# Reading an antibody's grip on a bacterial carrier domain

The target is a carrier domain-containing protein from Bacteria, and the sequence here may be one domain of a longer protein. Carrier domains shuttle chemical intermediates between enzymes on a flexible arm attached to a conserved serine.

Target sequence: MEEKLKEIMAEIFGVKREEINDDSGMNNMEAWDSLSHLQLIAMIEERFGISIDTDNLMKMTSFGDIKKILESQNVKN

The binder is an antibody Fv, a heavy-chain variable domain (HC) paired with a light-chain one (LC). Residues are numbered sequentially along each chain shown.

Starting design: VH: QVQLQESGPGLVKPSETLSVTCTVSGGSISSSGDYWGWIRQPPGKGLEWIGSISSSGRTIYNPSLKSRVTISVDTSKNQFSLKLSSVTAADTAVYYCARIEGGYDDGLPLDDAFLFAHWGQGTLVTVSS VL: DIQMTQSPSTLSASVGDSVTITCRASQSIKIFLAWYQQKPGKAPKLLIYKADTLQSGVPSRFSGSGSGTEFTLTISSLQPDDFATYYCQQLYGLGVTFGQGTKLEIK

The two are predicted to dock like this:
């Protein structure tokens, strides 16, 4: 799960996987804005085969927060 | 108040490269969180998104056009440009530039982020021998 | 790729009527749906975003509803200025797609 999530984020934001840590989020990643956020969530849904509701997608604003929400949906590493 | 104005060649020959430039006034193209987009409309038909570019230069292209499209920014002229290579008659359209507002809606990622709220007037580009 | 299908393709109505235009997405786009109005020779104008939120300056006779895959634009008490082509647009997927348009004509 974690490595696949980093791969998705690297693709969407145009950054290296090694740059992504638990604090990587909308507040400190210039490429992570409202538009790229929705594209990120859509790619997560596609690649993990899950559905993320509106309340959760609004909370998924950092790598750490995304991991917590994906774990709550039984997504495994 | 942001205003956008397209300028283009009017006529392009088949197999050549179509080039259109959008000049932005009343605001800076370098504003964080904004995307700048190209949309086209063949005469009498619907709207097709071509691609967008962020203030940092990150591009997103329509997959059906991706192999032929380049979008770029010239911050010194407050302009962004579209190049579409290997054109055919199917590329005849009115080409619009637009501002996609993003990231400035009170700290929530989803408020106004998806809006083509500011459009240029459009410029017709015809592909013909 | 998310396909957007509008119905009807053409709609005839009289001043004072109420009309509804439907937009269907090929997969859930949550609430990330916008509506645009376009008059001949002019650029599209944003009317509604997030499915039901009116853009500033848009008359309250325009309203939107829906979520997931089904969305509607309703125009109550039609005015002469409302006869135009309407497009829905999704901005949830990995790209932007528009519906094919609905032309609203005066009867």
């Amino acid at each position: 799960m974690e490595e696949k999530l980093k791969e998705i984020m690297a693709e969407i934001f145009g950054v290296k996987r090694e740059e992504i840590n638990d604090d990587s989020g909308m507040n400190n990643m210039e490429a992570w804005d409202s538009l790229s956020h929705l594209q990120l969530i859509a790619m997560i849904e596609e690649r993990f085969g899950i559905s993320i509701d509106t309340d959760n997608l609004m909370k998924m604003t950092s790598f750490g927060d995304i991991k917590k929400i994906l774990e709550s949906q039984n997504v495994k590493n | 108040q942001v205003q956008l104005q397209e300028s283009g060649p009017g006529l392009v020959k088949p197999s050549e490269t179509l080039s259109v430039t959008c000049t932005v006034s009343g605001g800076s193209i370098s504003s964080s969180g904004d995307y700048w987009g190209w949309i086209r409309q063949p005469p009498g038909k619907g709207l097709e998104w071509i691609g967008s570019i962020s203030s940092s230069g990150r591009t997103i292209y329509n997959p059906s056009l991706k192999s032929r499209v380049t979008i770029s920014v010239d911050t010194s002229k407050n302009q962004f440009s579209l190049k579409l290579s290997s054109v055919t008659a199917a590329d005849t359209a009115v080409y619009y530039c637009a501002r996609i507002e993003g990231g400035y809606d009170d700290g929530l990622p989803l408020d106004d982020a998806f809006l083509f709220a500011h459009w240029g007037q459009g410029t017709l580009v015809t592909v013909s021998s | 790729d998310i396909q957007m299908t509008q119905s009807p393709s053409t709609l005839s109505a009289s001043v004072g009527d109420s009309v509804t235009i439907t937009c269907r997405a090929s997969q859930s786009i949550k609430i990330f749906l916008a509506w645009y109005q376009q008059k001949p020779g002019k650029a599209p104008k944003l009317l509604i975003y997030k499915a039901d939120t009116l853009q500033s300056g848009v008359p309250s006779r325009f309203s939107g509803s829906g979520s997931g895959t089904e969305f509607t634009l309703t125009i109550s008490s039609l005015q002469p200025d409302d006869f135009a082509t309407y497009y829905c647009q999704q901005l949830y997927g990995l790209g932007v797609t528009f519906g094919q348009g609905t032309k609203l004509e005066i009867k």

The structures and binding effects described here all come from computation, not from measurement.

The site is mostly helical. On the target, S34 to M43 supply a run of leucines mixed with polar residues, E45 and E46 add negative charge, and T54, L57 and M58 form a second helical patch. The loop residues M26, E30 to D33, S51 and I52 complete it. In the starting model, HC covers D33, L35 and the backbone of I12, while LC covers L38, A42, M43 and E45.

Each round below makes one or more edits to the working design, which changes only when a round is predicted to improve on it.

## The L38 patch and the D33 corner

Round 1 paired HC G103->R in CDR-H3 with LC F32->L in CDR-L1. Owing to these edits, the complex was predicted to weaken, so the working design stayed as it was. HC G103 had only grazed target S34, while LC F32 had rested its ring against target L38 and L57. Neither replacement could be placed with confidence. Leucine is smaller than phenylalanine and has no ring, so it probably covered those two leucines less well, though the arginine may also share the blame.

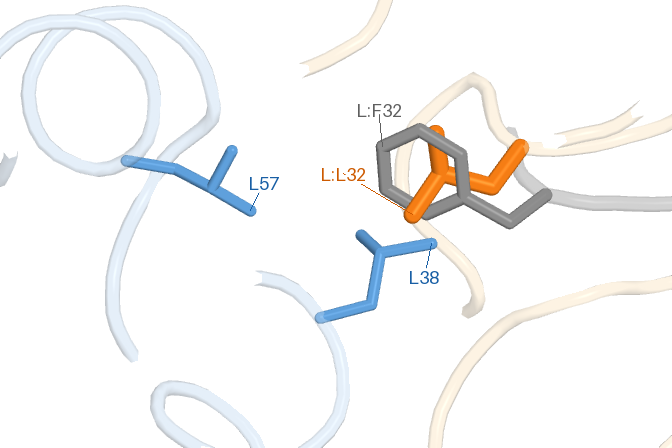
LC F32->L beside target L38 and L57, with the old side chain in gray, the new one in orange and the target's residues in blue. Dashes in these pictures mark polar contacts in a single prediction; the text counts only contacts that most of the models share.

Round 2 moved to HC Y35->K in CDR-H1 and HC R58->Y in CDR-H2. I'd call this pair neutral for predicted binding, and it was not carried forward. HC Y35 had touched target D33 and L35; the lysine kept only D33. HC R58 had hydrogen-bonded to the backbone of target I12. The tyrosine kept that bond, added one to the backbone of F13, and lay against F13 and A31. HC S56 also gained a hydrogen bond to target E30. The larger contact area at position 58 may have offset the loss at L35.

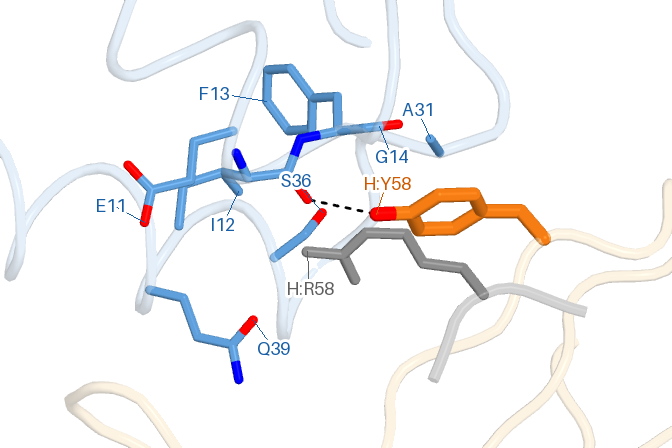
HC R58->Y near target I12, F13, A31, S36 and Q39.

Round 3 returned to two earlier positions with HC G103->F and LC F32->L. Introducing them was predicted to lower binding, and the working design was kept. The light HC contact with target S34 and the LC ring contact with target L38 and L57 were both replaced by side chains without a trustworthy position. Arginine and phenylalanine have little in common except bulk, so HC 103 may simply lack room for a large side chain. Because LC F32->L was present both times, that remains a guess.

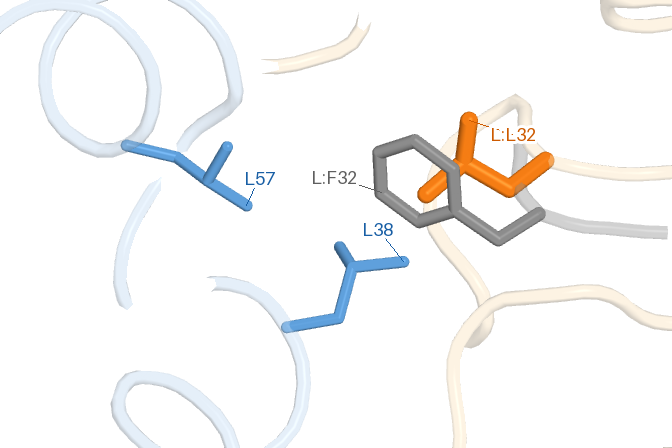
LC F32->L, from the round with HC G103->F, beside target L38 and L57.

## Across both chains

Round 4 made four edits: HC G33->D, HC P109->R, LC K30->R and LC Y92->A. Owing to them, the complex was predicted to weaken, and none was adopted. HC G33 had barely met target D33. HC P109 had sat against target M26, H37 and T61, with its backbone hydrogen-bonded to S34. LC K30 had formed a salt bridge with target E45 and a hydrogen bond to the backbone of I52, while LC Y92 had covered L38 and A42 and hydrogen-bonded to E45. No new side chain settled into a reliable position. Alanine has neither a ring nor a hydroxyl, so the loss of LC Y92 is a likely contributor, but the four effects cannot be separated.

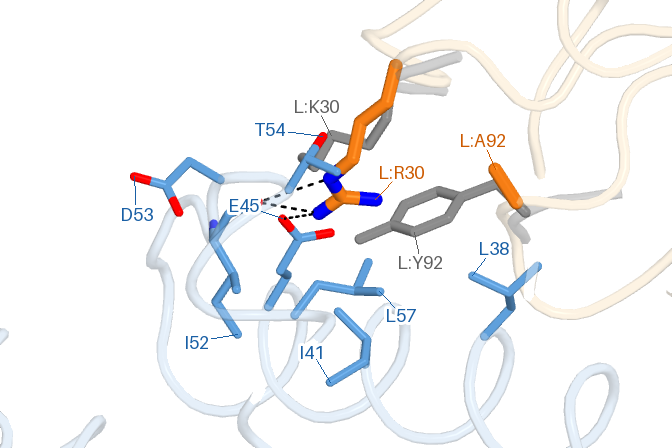
LC K30->R and LC Y92->A near target L38, E45, I52 and L57.

Round 5 tried HC R58->P in CDR-H2 and HC I100->S in CDR-H3. I'd call the pair a loser for predicted binding, and the working design stood. HC R58 had its hydrogen bond to the backbone of target I12, while HC I100 had only skimmed target L35. Neither new residue was modelled with confidence. Proline is short and its side chain cannot form hydrogen bonds, which probably cost the link to I12.

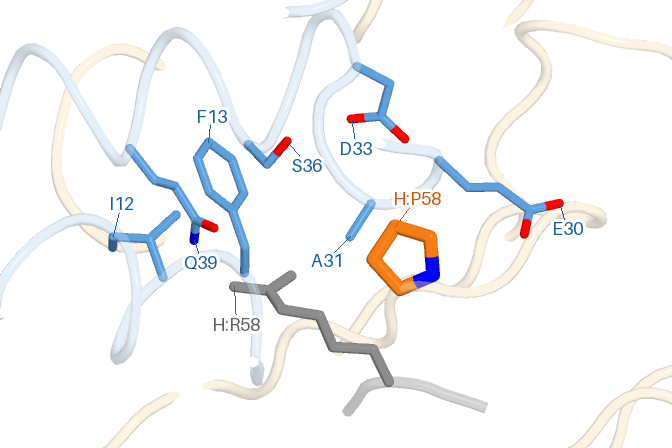
HC R58->P near target I12, A31, D33, S36 and Q39.

Round 6 combined HC L110->V with three LC edits, K30->G, F32->Y and Y92->H. Introducing all four was predicted to lower binding by a large margin, and they were dropped. HC L110 had nestled against target L38, L57 and M58. On LC, K30 had paired with target E45, F32 had covered L38 and L57, and Y92 had reached L38, A42 and E45. None of the replacements had a dependable position. Glycine has no side chain to reach E45, so that salt bridge was probably lost, but the edits cannot be ranked against one another.

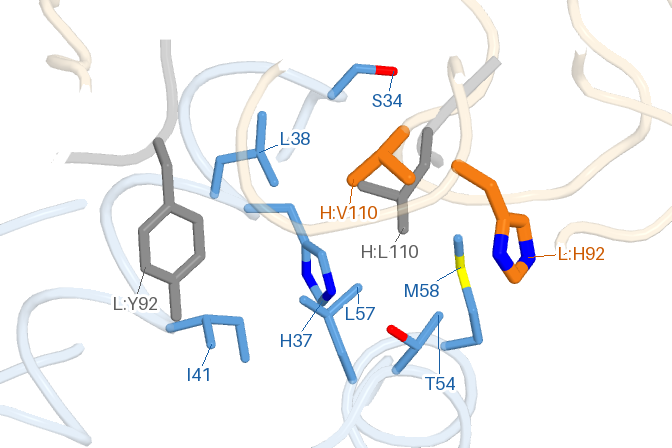
HC L110->V and LC Y92->H near target L38, I41, L57 and M58.

## CDR-H2 and the I12 to Q39 stretch

Round 7 introduced HC I60->P in CDR-H2 and HC D112->I in CDR-H3. Owing to these edits, the complex was predicted to strengthen, and both joined the working design. HC I60 had brushed target Q39; the proline brushed both L35 and Q39. HC D112 had made no steady contact, and the isoleucine now grazed target S34. Nearby, HC S56 came to rest against target E30 and HC R58 against A31. An uncharged, greasy side chain may suit position 112 better than an acidic one, but these small contacts explain the gain only in part.

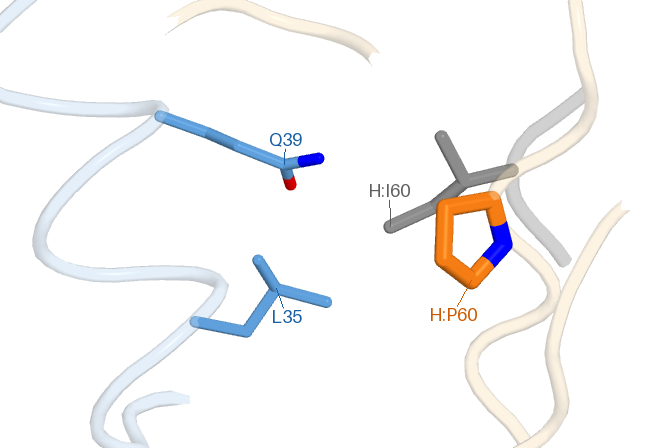
HC I60->P beside target L35 and Q39.

Round 8 edited HC R58->Q and LC K30->R. I'd call the pair a clear loser for predicted binding, by a large margin, so the working design was retained. HC R58 was by now busy: it hydrogen-bonded to the backbone of target I12 and to Q39, and lay against A31 and S36. LC K30 still held target E45 and the backbone of I52. Neither replacement gave a reliable placement. Glutamine is shorter than arginine and probably cannot span the same set of partners. On LC, arginine keeps lysine's positive charge, so charge alone does not explain any loss there.

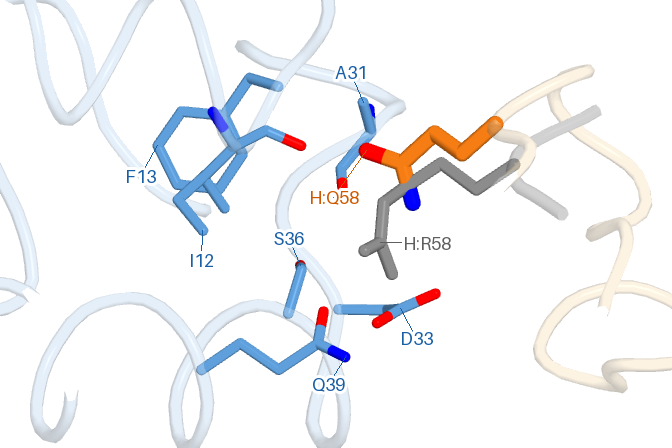
HC R58->Q near target I12, A31, S36 and Q39.

## LC position 30 and the middle of CDR-H3

Round 9 set HC F114->L in CDR-H3 beside LC K30->Y in CDR-L1. Introducing them was predicted to leave binding about where it was, and they were not carried forward. HC F114 had no steady contact at this stage, whereas the leucine lay against target S34, L35 and L38. LC Y30 gave up the salt bridge but still hydrogen-bonded to target E45 and the backbone of I52, and it added contact with T54 and L57. LC F32 lost its contact with L57. The new nonpolar contacts may have roughly balanced the lost charge pairing.

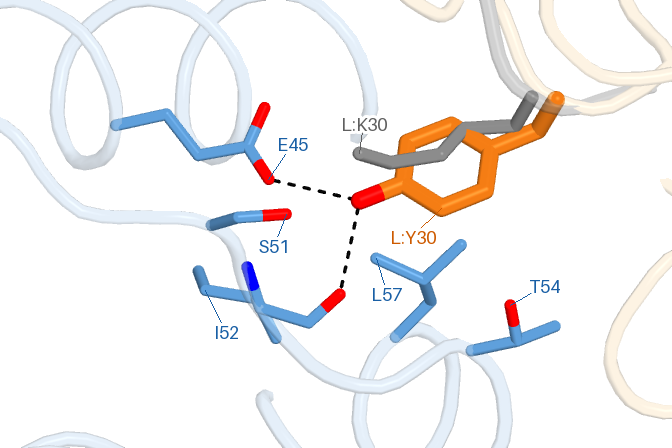
LC K30->Y near target E45, I52, T54 and L57.

Round 10 made those same two edits, HC F114->L and LC K30->Y, together with HC I100->L and LC L91->V. Owing to the set of four, the complex was predicted to strengthen, and all four entered the working design. HC L100 gained contact with target L35, just as LC V91 loosened its own hold there. HC L114 again covered S34, L35 and L38, and LC Y30 again hydrogen-bonded to E45 and the backbone of I52 while resting against L57. HC Y104 now met S34, and LC Y92 gained a hydrogen bond to the backbone of A42. Leucine at HC 100 probably adds to the greasy contact with L35, but the gain belongs to the group.

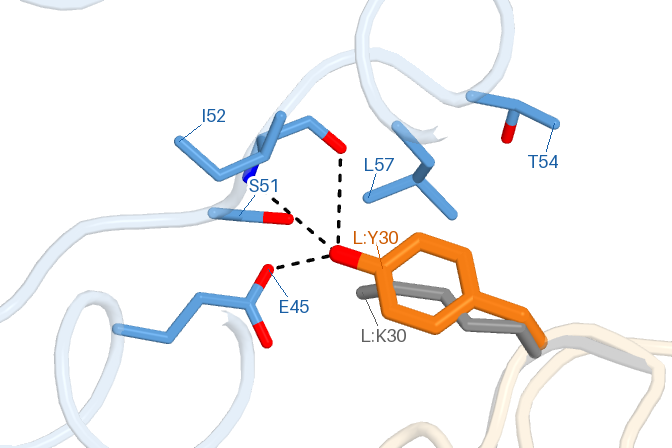
LC K30->Y, from the round with four edits, near target E45, I52, T54 and L57.

Round 11 changed HC L108->S and HC L115->Y, both in CDR-H3. I'd call the pair a winner for predicted binding, and both edits were kept. Neither position steadily touched the target before or after. Elsewhere, HC Y104 gained contact with target D33, while the backbone hydrogen bond from HC G103 to S34 and the contact between HC L114 and L38 disappeared. With gains and losses this mixed, the contacts do not explain the improvement.

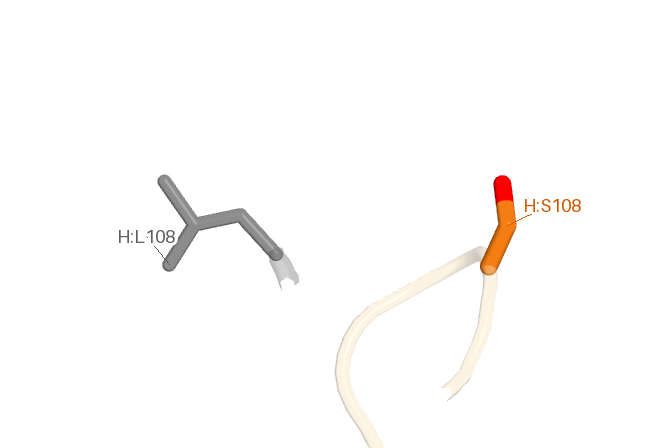
HC L108->S, with the old binder laid onto the new pose and no target residue close enough to be drawn.

## HC Y104 and the D33 to H37 stretch

Round 12 tested HC Y104->G in CDR-H3 with LC A51->T in CDR-L2. Introducing them was predicted to lower binding sharply, and the working design was left alone. HC Y104 had lain against target M26, D33, S34 and H37, with hydrogen bonds to W32, H37 and the backbone of D33. Glycine had no steady contact at all. LC 51 touched nothing before or after. HC L114 regained L38, which was evidently not enough. Removing the whole tyrosine side chain is the likeliest reason for the drop.

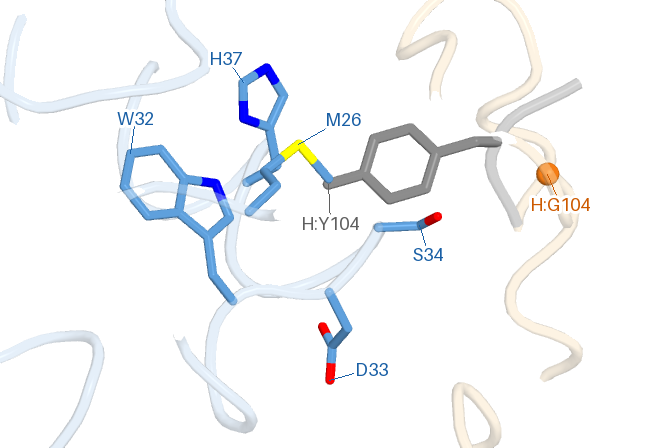
HC Y104->G near target M26, W32, D33, S34 and H37.

Round 13 put HC Y104->A together with LC Y30->W. Owing to these edits, the complex was predicted to weaken greatly, and neither was kept. Alanine made no steady contact where the HC tyrosine had made many. LC W30 lay against target I52 and D53 but lost the hydrogen bonds to E45 and the backbone of I52, along with the contact at L57. HC I112 also let go of H37 and M58, and LC Y92 lost its bond to the backbone of A42. Alanine, like glycine, has no ring or hydroxyl to replace the tyrosine's, though the tryptophan may have done harm too.

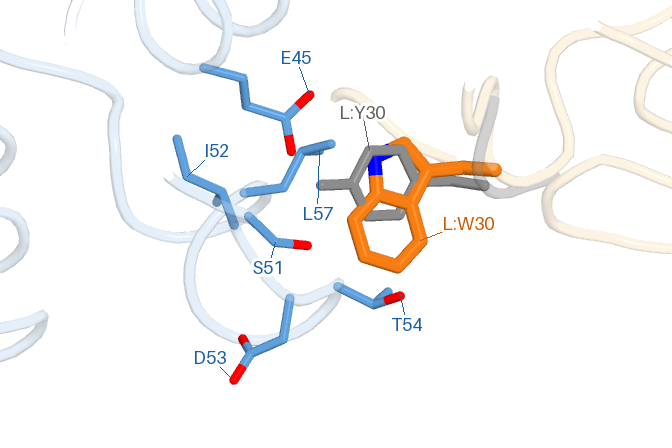
LC Y30->W near target E45, I52, D53 and L57.

## The HC loops around D33 and L35

Round 14 changed four HC residues: Y35->F, S56->P, R58->N and L114->M. I'd call the group a heavy loser for predicted binding, and the working design held. HC F35 still touched target D33 and L35 but lost the hydrogen bond to D33. HC P56 only skimmed E30. HC N58 lost its hydrogen bonds to the backbone of I12 and to Q39, keeping faint contact with A31 and S36. HC M114 kept L35 but not S34. Asparagine is much shorter than arginine, which probably accounts for part of the fall.

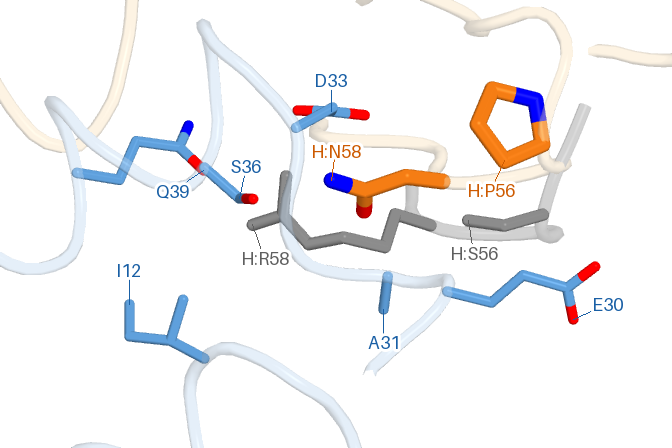
HC R58->N and HC S56->P near target I12, E30, A31, S36 and Q39.

Round 15 joined HC S54->N in CDR-H2 to LC F32->L. Introducing them was predicted to lower binding by a wide margin, so neither was adopted. HC N54 gained a hydrogen bond to target D33, which the serine had merely grazed, and LC L32 stayed against L38. Meanwhile HC R58 lost A31, and HC Y104 lost both its contact and its hydrogen bond with H37. Those losses may outweigh the new bond, but they do not fully explain so large a drop.

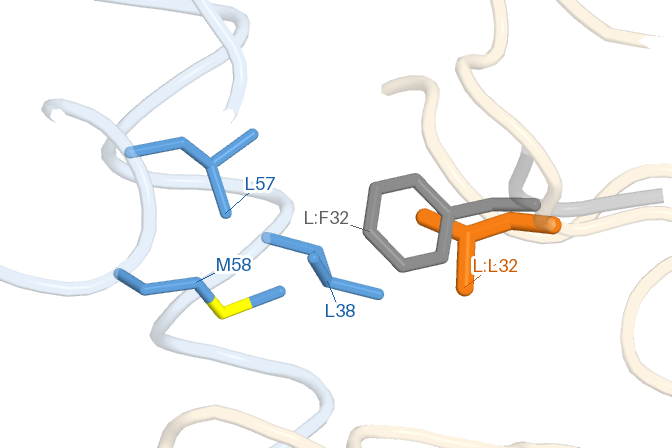
LC F32->L, from the round with HC S54->N, near target L38, L57 and M58.

Round 16 exchanged HC I112->S and HC L114->Q. Owing to this pair, the complex was predicted to weaken greatly, and the working design was unchanged. HC I112 had been covering target S34, H37, L38 and M58; the serine only brushed S34 and L38. HC Q114 kept S34 and L35 and even added a hydrogen bond to S34, while HC Y104 lost its bond to H37. Small, polar serine probably makes a poor substitute for isoleucine against L38 and M58.

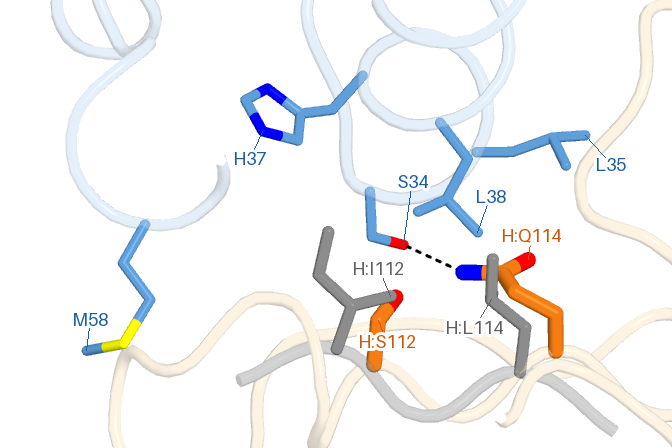
HC L114->Q and HC I112->S near target S34, L35, H37, L38 and M58.

The best design overall was therefore the one reached in round 11. It carries HC I60->P, I100->L, L108->S, D112->I, F114->L and L115->Y, plus LC K30->Y and L91->V, and it is predicted to bind far better than the start.

Final design: VH: QVQLQESGPGLVKPSETLSVTCTVSGGSISSSGDYWGWIRQPPGKGLEWIGSISSSGRTPYNPSLKSRVTISVDTSKNQFSLKLSSVTAADTAVYYCARLEGGYDDGSPLDIALYFAHWGQGTLVTVSS VL: DIQMTQSPSTLSASVGDSVTITCRASQSIYIFLAWYQQKPGKAPKLLIYKADTLQSGVPSRFSGSGSGTEFTLTISSLQPDDFATYYCQQVYGLGVTFGQGTKLEIK

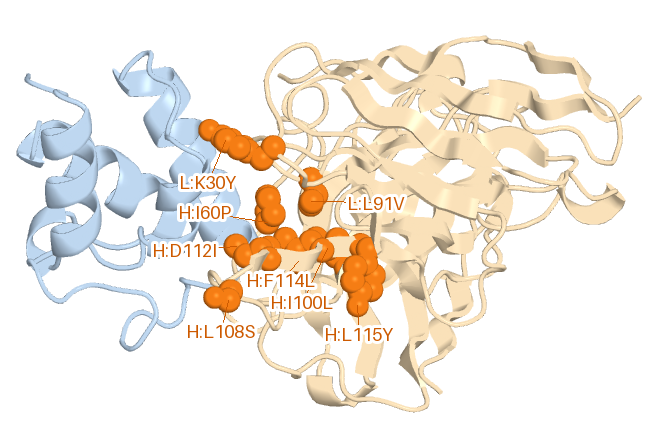
The whole final complex, with the target in pale blue, the binder in pale orange and the side chains that differ from the start as orange spheres.

## What this target wants from a binder

The predictions favor a tyrosine at HC 104, where it meets M26, D33, S34 and H37 and hydrogen-bonds around them. Glycine and alanine there both came with large predicted losses, each alongside one other edit.

HC 58 favors a long side chain that can reach I12, A31, S36 and Q39. Arginine served best. Tyrosine looked tolerable in an early round, while proline, glutamine and asparagine all appeared in losing groups.

Against L35, L38 and M58, the predictions favor nonpolar side chains: leucine at HC 100 and 114, and isoleucine at HC 112. Serine at 112 and glutamine at 114 fell together, so their shares are unknown. HC L110 and LC F32 also look worth keeping, since every group that changed them lost ground.

Near E45 and I52, LC 30 favors tyrosine, with the original lysine also workable. Arginine, glycine and tryptophan there all came in losing sets. LC Y92 is best left as tyrosine, because alanine and histidine fared no better in theirs.

What to avoid, on this evidence, is bulk at HC 103, short replacements at HC 58 and the loss of the tyrosine at HC 104. Most edits were tested in company, so these are leanings rather than rules. The gain from HC L108->S and L115->Y is a reminder that residues away from the target can matter for reasons the contacts do not show.